Biochemist: A glutamate stands out at this site, in a loop near the N-terminus of the target, a DUF4248 domain-containing protein from Bacteroides.

The target sequence is MENHCIEEPFVIRSYSKSELAHLYNPDMPIVPAMRKMRYWISRNPDLHKAMYQAAESPGDHRYTRRQVRLIVNTLGEP

The starting nanobody is DVQLQESGGGLVQAGGSLRLSCAASGSIFSLDRIGWWRQAPGKEREFVARIRRSGSIRLADSVKGRFTISIDSAENTLALQMNRLKPEDTAVYYCFALSGGAYWGQGTQVTVSS

Backbone model:
């Protein structure tokens, strides 16, 4: 018997921003989900600063594995 | 701001059980998600379990089948039922909540002796 409330494990790797936003908020449309991710990150200035070093940009379409680990360590798992 | 307070930690023999509780300062149902992380000496914090506002649950592979996460709405507390405990479960257990920001409790020590 399958429990519909039990989710599969989360894996630390690179994700597109839409993929990770969906994992954090699967019950909302992609645009609002991505907006909520940006909001949570902005509410954590140390996270925001650490995520965008060197060649990394808020305009990129993906989060790197390094960025995903930082996000998870601050916001918890999706 | 959300204030979180853990309780229920202690010393237990391998194979035993413990139940952790986390009291939240506001309605637990207003949080986006609430859960448990743990940190053993000399190791990074690791995810244990969390429950979302929707009721959807995620558990770490290492605790599946042994740990159960739940919310007691009457007491406004998060619980972690830990069964078949192993020495590897020894850690400080932190309550964690995500809302407008990320909030962490002070931690409660769980020690599992062999």
């Amino acid at each position: 018997m399958e429990n519909h409330c039990i989710e599969e494990p989360f894996v630390i790797r690179s994700y597109s921003k839409s993929e990770l936003a969906h994992l954090y908020n699967p019950d909302m449309p992609i645009v609002p989900a991505m907006r909520k991710m940006r909001y949570w990150i902005s509410r954590n200035p140390d996270l925001h600063k650490a995520m965008y070093q060197a060649a990394e940009s808020p305009g990129d379409h993906r989060y790197t594995r390094r960025q995903v680990r930082l996000i998870v360590n601050t916001l918890g798992e999706p | 701001d959300v204030q979180l307070q853990e309780s229920g930690g202690g010393l237990v023999q391998a194979g035993g059980s413990l139940r952790l509780s986390c009291a939240a300062s506001g309605s637990i149902f207003s949080l986006d998600r609430i859960g448990w992380w743990r940190q053993a000496p000399g190791k990074e914090r690791e995810f244990v379990a969390r429950i979302r506002r929707s009721g959807s649950i995620r558990l770490a592979d290492s605790v599946k089948g042994r740990f159960t996460i739940s919310i007691d709405s009457a007491e406004n507390t998060l619980a972690l039922q830990m069964n078949r405990l192993k020495p590897e479960d020894t850690a400080v257990y932190y309550c964690f909540a995500l809302s407008g920001g990320a909030y962490w409790g002070q931690g409660t020590q769980v020690t599992v002796s062999s």

Numbering each chain sequentially, with no antibody scheme, how do they meet?

Structural biologist: Every structure and binding outcome here is computed rather than measured. That glutamate, E7, forms salt bridges with the binder's R50 and R58, while binder I57 pairs backbone to backbone with the same target loop. CDR3 lies against the target's helical W40 and L75, and framework residues cover the target's C-terminal stretch. Each candidate is compared with the parent, the best design so far.

Biochemist: True or false: G100S and the parent are predicted to bind about equally.

Structural biologist: False; the candidate is predicted to bind better and becomes the parent. In CDR3, glycine grazes target Y39, W40 and R43, and serine only Y39 and W40. However, binder L98 gains packing on target Y24, and binder A102 on target L75. Serine's less flexible backbone may help settle the loop.

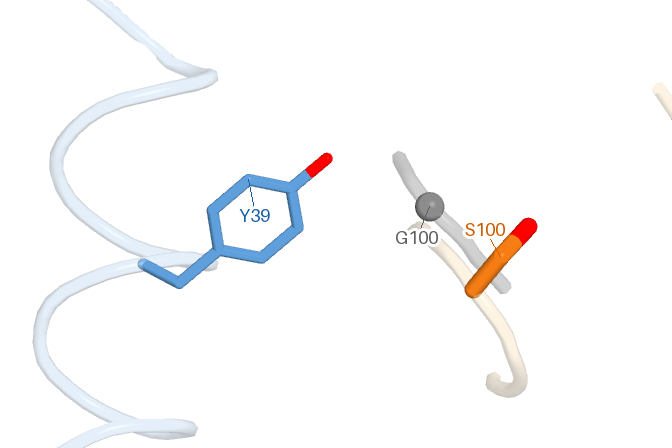
G100S near target Y39, with the old side chain gray, the new one orange and target residues blue. Each close-up shows one of several predicted models, with close polar atoms joined by dashes; a bond that most other predictions lack is treated as absent in the text.

Biochemist: What verdict would you give R50W?

Structural biologist: Very unfavourable; predicted binding falls sharply. This CDR2 arginine pairs with target E7 and hydrogen-bonds to the backbone of target P78. With tryptophan, no reliable binding arrangement emerges. A bulky, neutral ring presumably cannot satisfy that acidic spot.

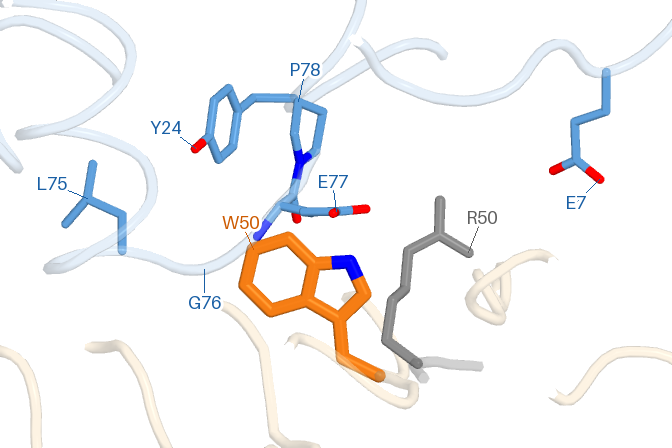
R50W with target E7, Y24, E77 and P78.

Biochemist: Which is expected to bind more tightly, R33V or the parent?

Structural biologist: The parent, by a wide predicted margin. In CDR1, R33 rests on target Y24 and hydrogen-bonds to its backbone. Valine's side chain cannot donate that bond, but the complex is too uncertain to show whether this is the cause.

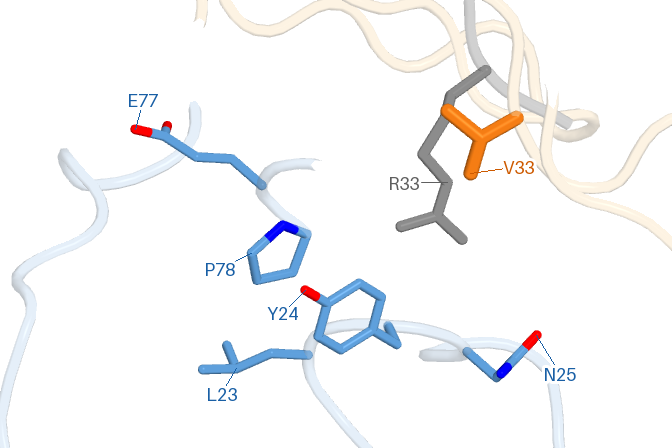
R33V with target L23, Y24, E77 and P78.

Biochemist: Is S100P positive, negative or null for predicted affinity?

Structural biologist: Negative, most likely. Where serine brushes target Y39 and W40, proline makes a backbone hydrogen bond to target K36. Binder R33 swaps target Y24 for the L75 and E77 backbone, and framework W37 and F47 lose their packing on target V72 and E77. Proline's constrained backbone may shift how the nanobody sits.

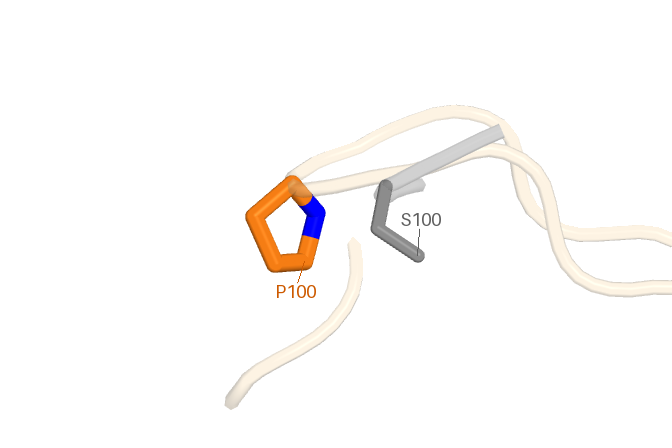
S100P, with no target residue close enough to be drawn.

Biochemist: Would predicted binding suffer with G101N?

Structural biologist: No, it is expected to improve, and this becomes the parent. The CDR3 glycine only skims target W40, whereas asparagine packs against target R43 and hydrogen-bonds to N44. Framework W104 also gains a hydrogen bond to the target's T74 backbone. A small amide seems well suited to this polar end of the helix.

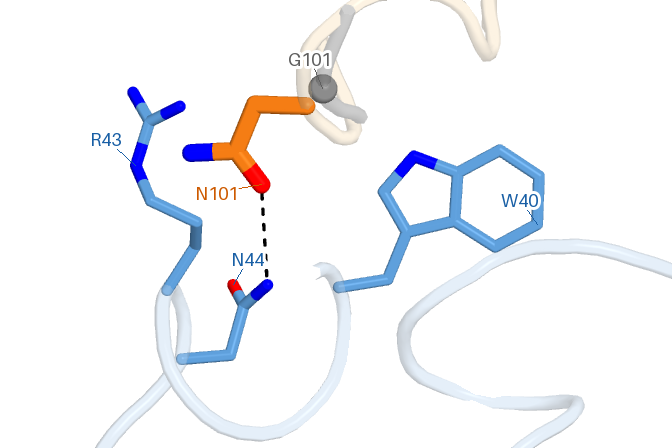
G101N with target W40, R43 and N44.

Biochemist: Does A102M make the binder less effective?

Structural biologist: Yes, far less in the prediction. Alanine in CDR3 sits against target L75, and methionine reaches T74 too. But binder N101 gives up target R43 and N44 for a hydrogen bond to Y39, and binder W104 loses its bond to T74. The longer side chain probably displaces its neighbours.

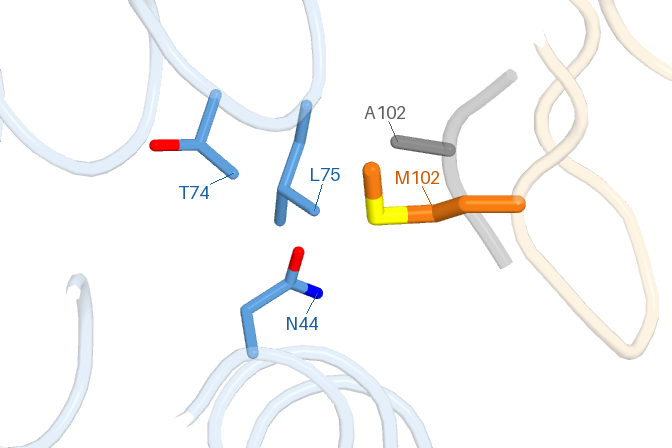
A102M with target N44, T74 and L75.

Biochemist: Suppose I claim S100N and the parent bind about equally.

Structural biologist: The prediction agrees, so serine stays. In the current parent, S100 hydrogen-bonds through its backbone to target R43; asparagine has only glancing contact with target Y39, W40 and R43. That bond appears dispensable.

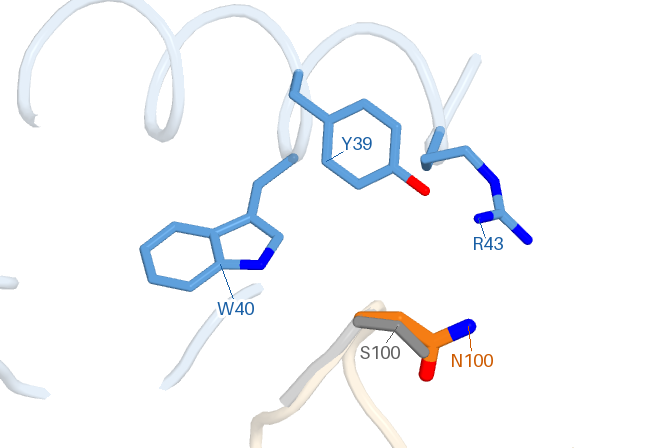
S100N with target Y39, W40 and R43.

Biochemist: And your verdict on L98F?

Structural biologist: Unfavourable; predicted binding goes down. This CDR3 leucine nestles against target Y24, W40 and L75, and phenylalanine loses Y24. Binder S99 also loses its backbone bond to target W40, and binder N101 its packing on R43. A rigid ring apparently fits this hydrophobic patch less well than a branched chain.

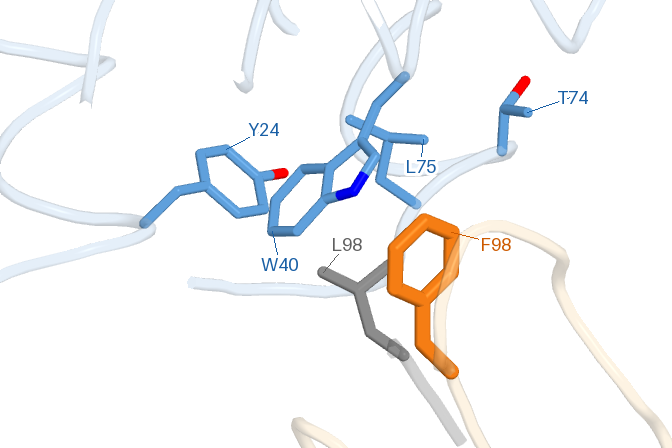
L98F with target Y24, W40, T74 and L75.

Biochemist: Between R50N and the parent, which should bind more tightly?

Structural biologist: The parent is predicted to, by far. Asparagine hydrogen-bonds to the target's E77 backbone, but arginine's links to E7 and P78 are gone, and binder I57 loses its backbone pairing with target C5. A new salt bridge from binder D32 to target K36 does not compensate. Polarity without length or charge seems insufficient.

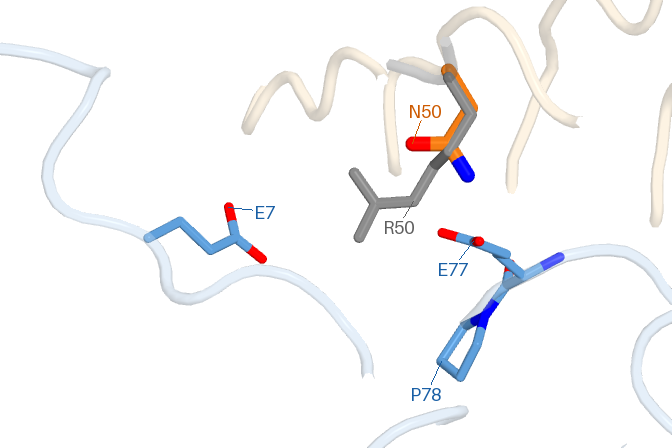
R50N with target E7, E77 and P78.

Biochemist: How do you rate R50E for affinity?

Structural biologist: Strongly negative in the prediction, with no trustworthy complex. It puts an acid where arginine engages target E7 and the P78 backbone, so repulsion is plausible. Like tryptophan and asparagine, it lacks the positive charge this spot seems to need.

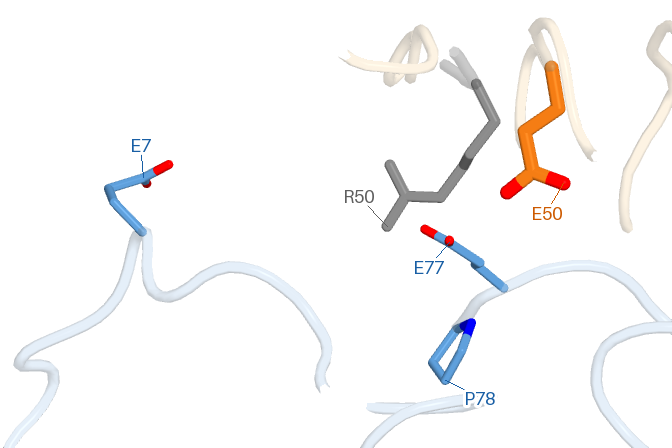
R50E with target E7, E77 and P78.

Biochemist: If R33I were made, would binding suffer?

Structural biologist: No, it is predicted to hold steady, and the parent is kept. Isoleucine trades arginine's contacts with target Y24 for packing on P78, while binder D32 pairs with target K36 and binder W37 packs on target E77. So arginine is not essential here, though the contacts don't explain why the similar valine fares so differently.

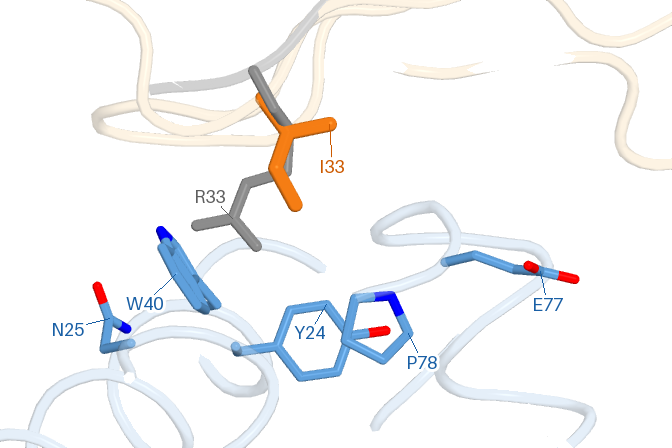
R33I with target Y24, W40, E77 and P78.

Biochemist: Does R33W leave the binder less effective?

Structural biologist: Yes, predicted binding is much weaker. No dependable placement is found to replace the one with arginine on target Y24. Tryptophan may be too bulky, but size alone cannot account for this position, given valine's result.

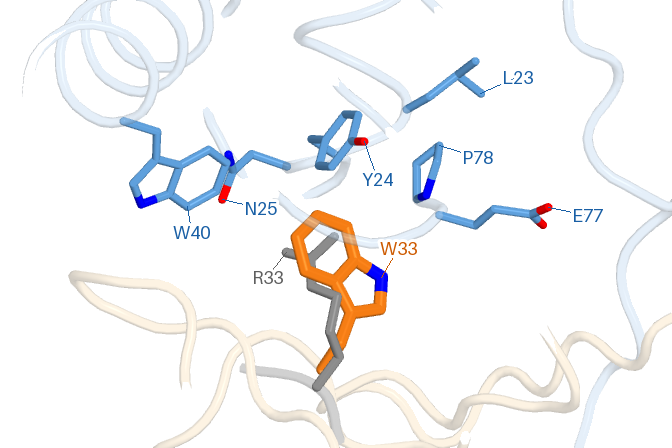
R33W with target Y24, W40, E77 and P78.

Biochemist: True or false: S54A binds about as well as the parent.

Structural biologist: True, as modelled, and it is not carried forward. Neither serine nor alanine keeps a steady contact with the target from this CDR2 position, so the hydroxyl probably contributes little.

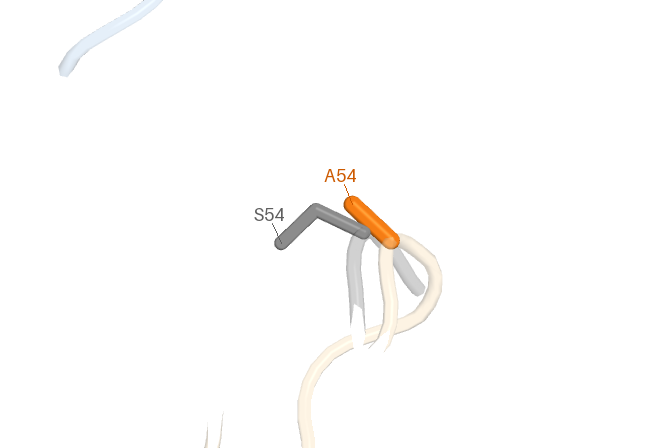
S54A, with no target residue near enough to be drawn.

Biochemist: What is the verdict on S56N?

Structural biologist: Neutral; predicted binding is flat, and the parent stands. The CDR2 serine packs on target E7 and hydrogen-bonds to it, while asparagine keeps only the packing. The surrounding arginines may already satisfy that carboxylate.

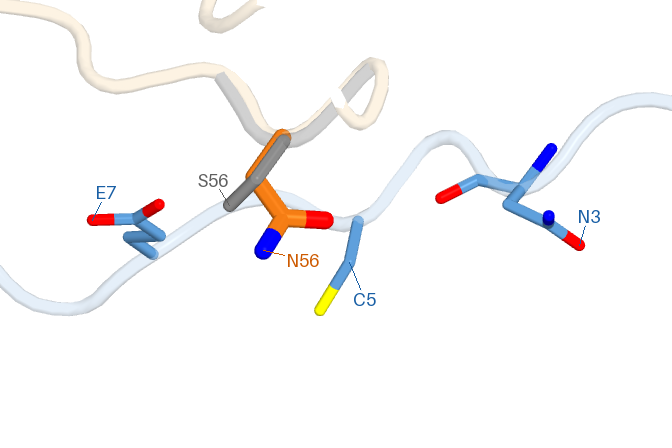
S56N with target N3, C5 and E7.

Biochemist: Compare G55Q with the parent: which binds more tightly?

Structural biologist: Neither; they look equivalent in the prediction, so glycine remains. It lightly touches target H4 and C5 from CDR2, and glutamine only brushes C5. There seems to be room for a side chain, but little for it to grip.

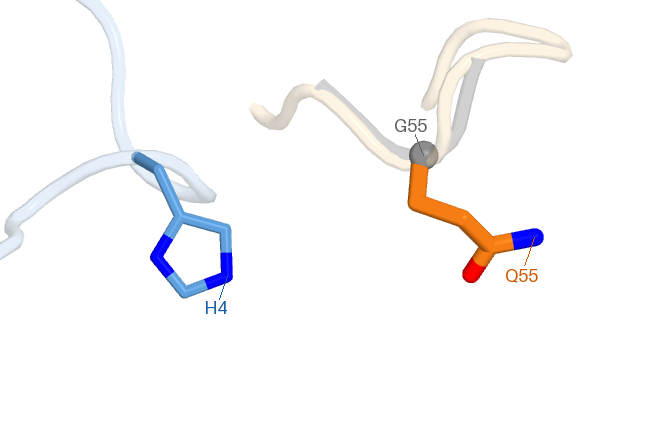
G55Q beside target H4.

Biochemist: Positive, negative or null for R52L?

Structural biologist: Heavily negative for predicted affinity. In this parent, R52 of CDR2 forms a salt bridge with target E7, hydrogen-bonds to the L23 backbone and packs on P26. Leucine retains only the packing, and binder R50 and S56 lose their bonds to E7 too. This arginine may help organise the polar network.

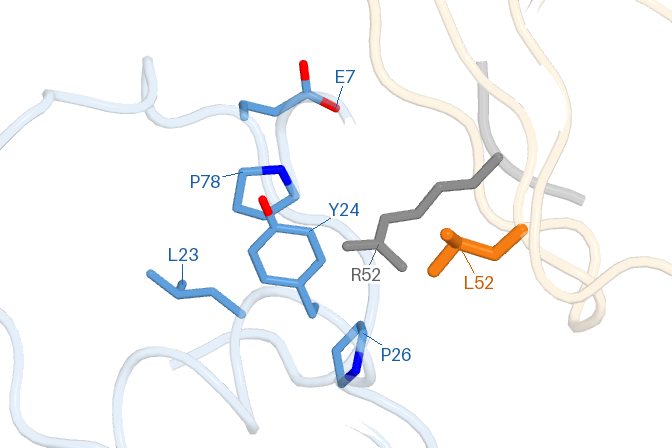
R52L with target E7, L23, Y24 and P26.

Biochemist: Would binding suffer with R58S?

Structural biologist: Yes, it is predicted to weaken. From CDR2, R58 pairs with target E7, packs on E7 and F10, and hydrogen-bonds to the backbone of E8 and P78. Serine merely grazes target E77. It is presumably too short to link the two ends of the target chain, and it is uncharged.

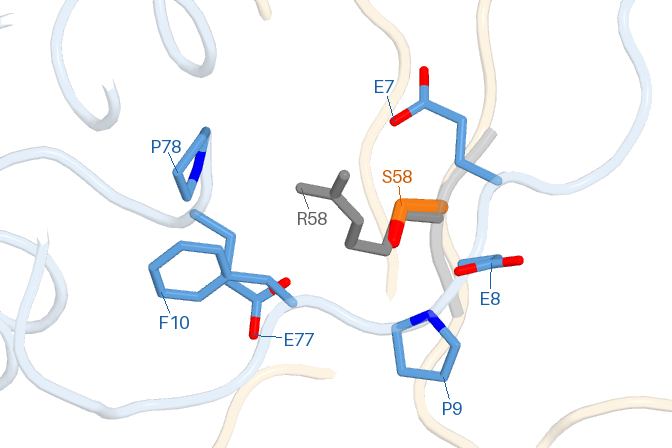
R58S with target E7, E8, F10, E77 and P78.

Biochemist: Does F96T render the binder less effective?

Structural biologist: No, more effective by prediction, and it becomes the parent. Phenylalanine at the base of CDR3 packs on target L75 and G76, while threonine has no lasting contact. Binder R33 leaves target Y24, packs on G76 and hydrogen-bonds to the L75 and E77 backbone. Removing the ring may make room for it, though similar bonds appear with S100P and L98F, so they cannot be the whole explanation.

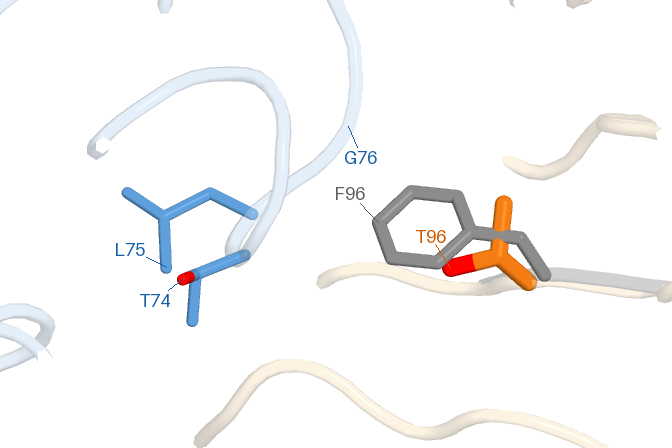
F96T with target T74, L75 and G76.

Biochemist: My claim is that R52F and the parent bind about equally. True or false?

Structural biologist: False; the candidate is predicted to bind far worse, with no credible docked arrangement. Here R52 hydrogen-bonds to the backbone of target L23 and Y24 and packs on P26. Phenylalanine, like leucine, has no side-chain donor, which probably matters beside those carbonyls.

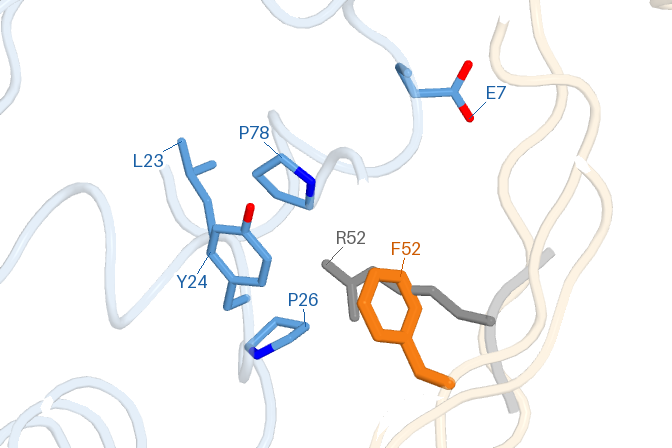
R52F with target E7, L23, Y24 and P26.

Biochemist: Which design comes out best overall?

Structural biologist: The one carrying G100S, G101N and F96T. It is predicted to bind far better than the starting nanobody, with a confidently modelled interface.

Its sequence is DVQLQESGGGLVQAGGSLRLSCAASGSIFSLDRIGWWRQAPGKEREFVARIRRSGSIRLADSVKGRFTISIDSAENTLALQMNRLKPEDTAVYYCTALSSNAYWGQGTQVTVSS

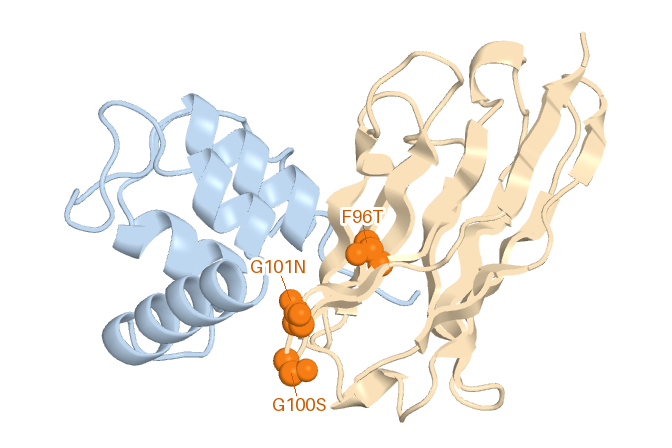
The whole final complex, with the target pale blue, the binder pale orange and the side chains that differ from the start as orange spheres.

Biochemist: So what does this target want from a binder?

Structural biologist: The predictions favor long, positively charged hydrogen-bond donors in CDR2: R50 and R58 for target E7 and the P78 backbone, and R52 for the L23 and Y24 backbone. Binder I57 adds backbone pairing with the target's N-terminal loop, though no replacement tests it.

In CDR3 they favor leucine at 98 against target Y24, W40 and L75, serine or asparagine at 100, asparagine at 101 facing target R43 and N44, and small alanine at 102. Threonine is preferred to phenylalanine at 96. Binder position 33 accepts arginine or isoleucine, although isoleucine is modelled only alongside F96. Positions 54, 55 and 56 tolerate the replacements tried, without gain.

The predictions argue against giving up those CDR2 arginines, against valine or tryptophan at 33, against proline at 100, and against extra bulk at 98 or 102, where a larger side chain seems to cost its neighbours their contacts.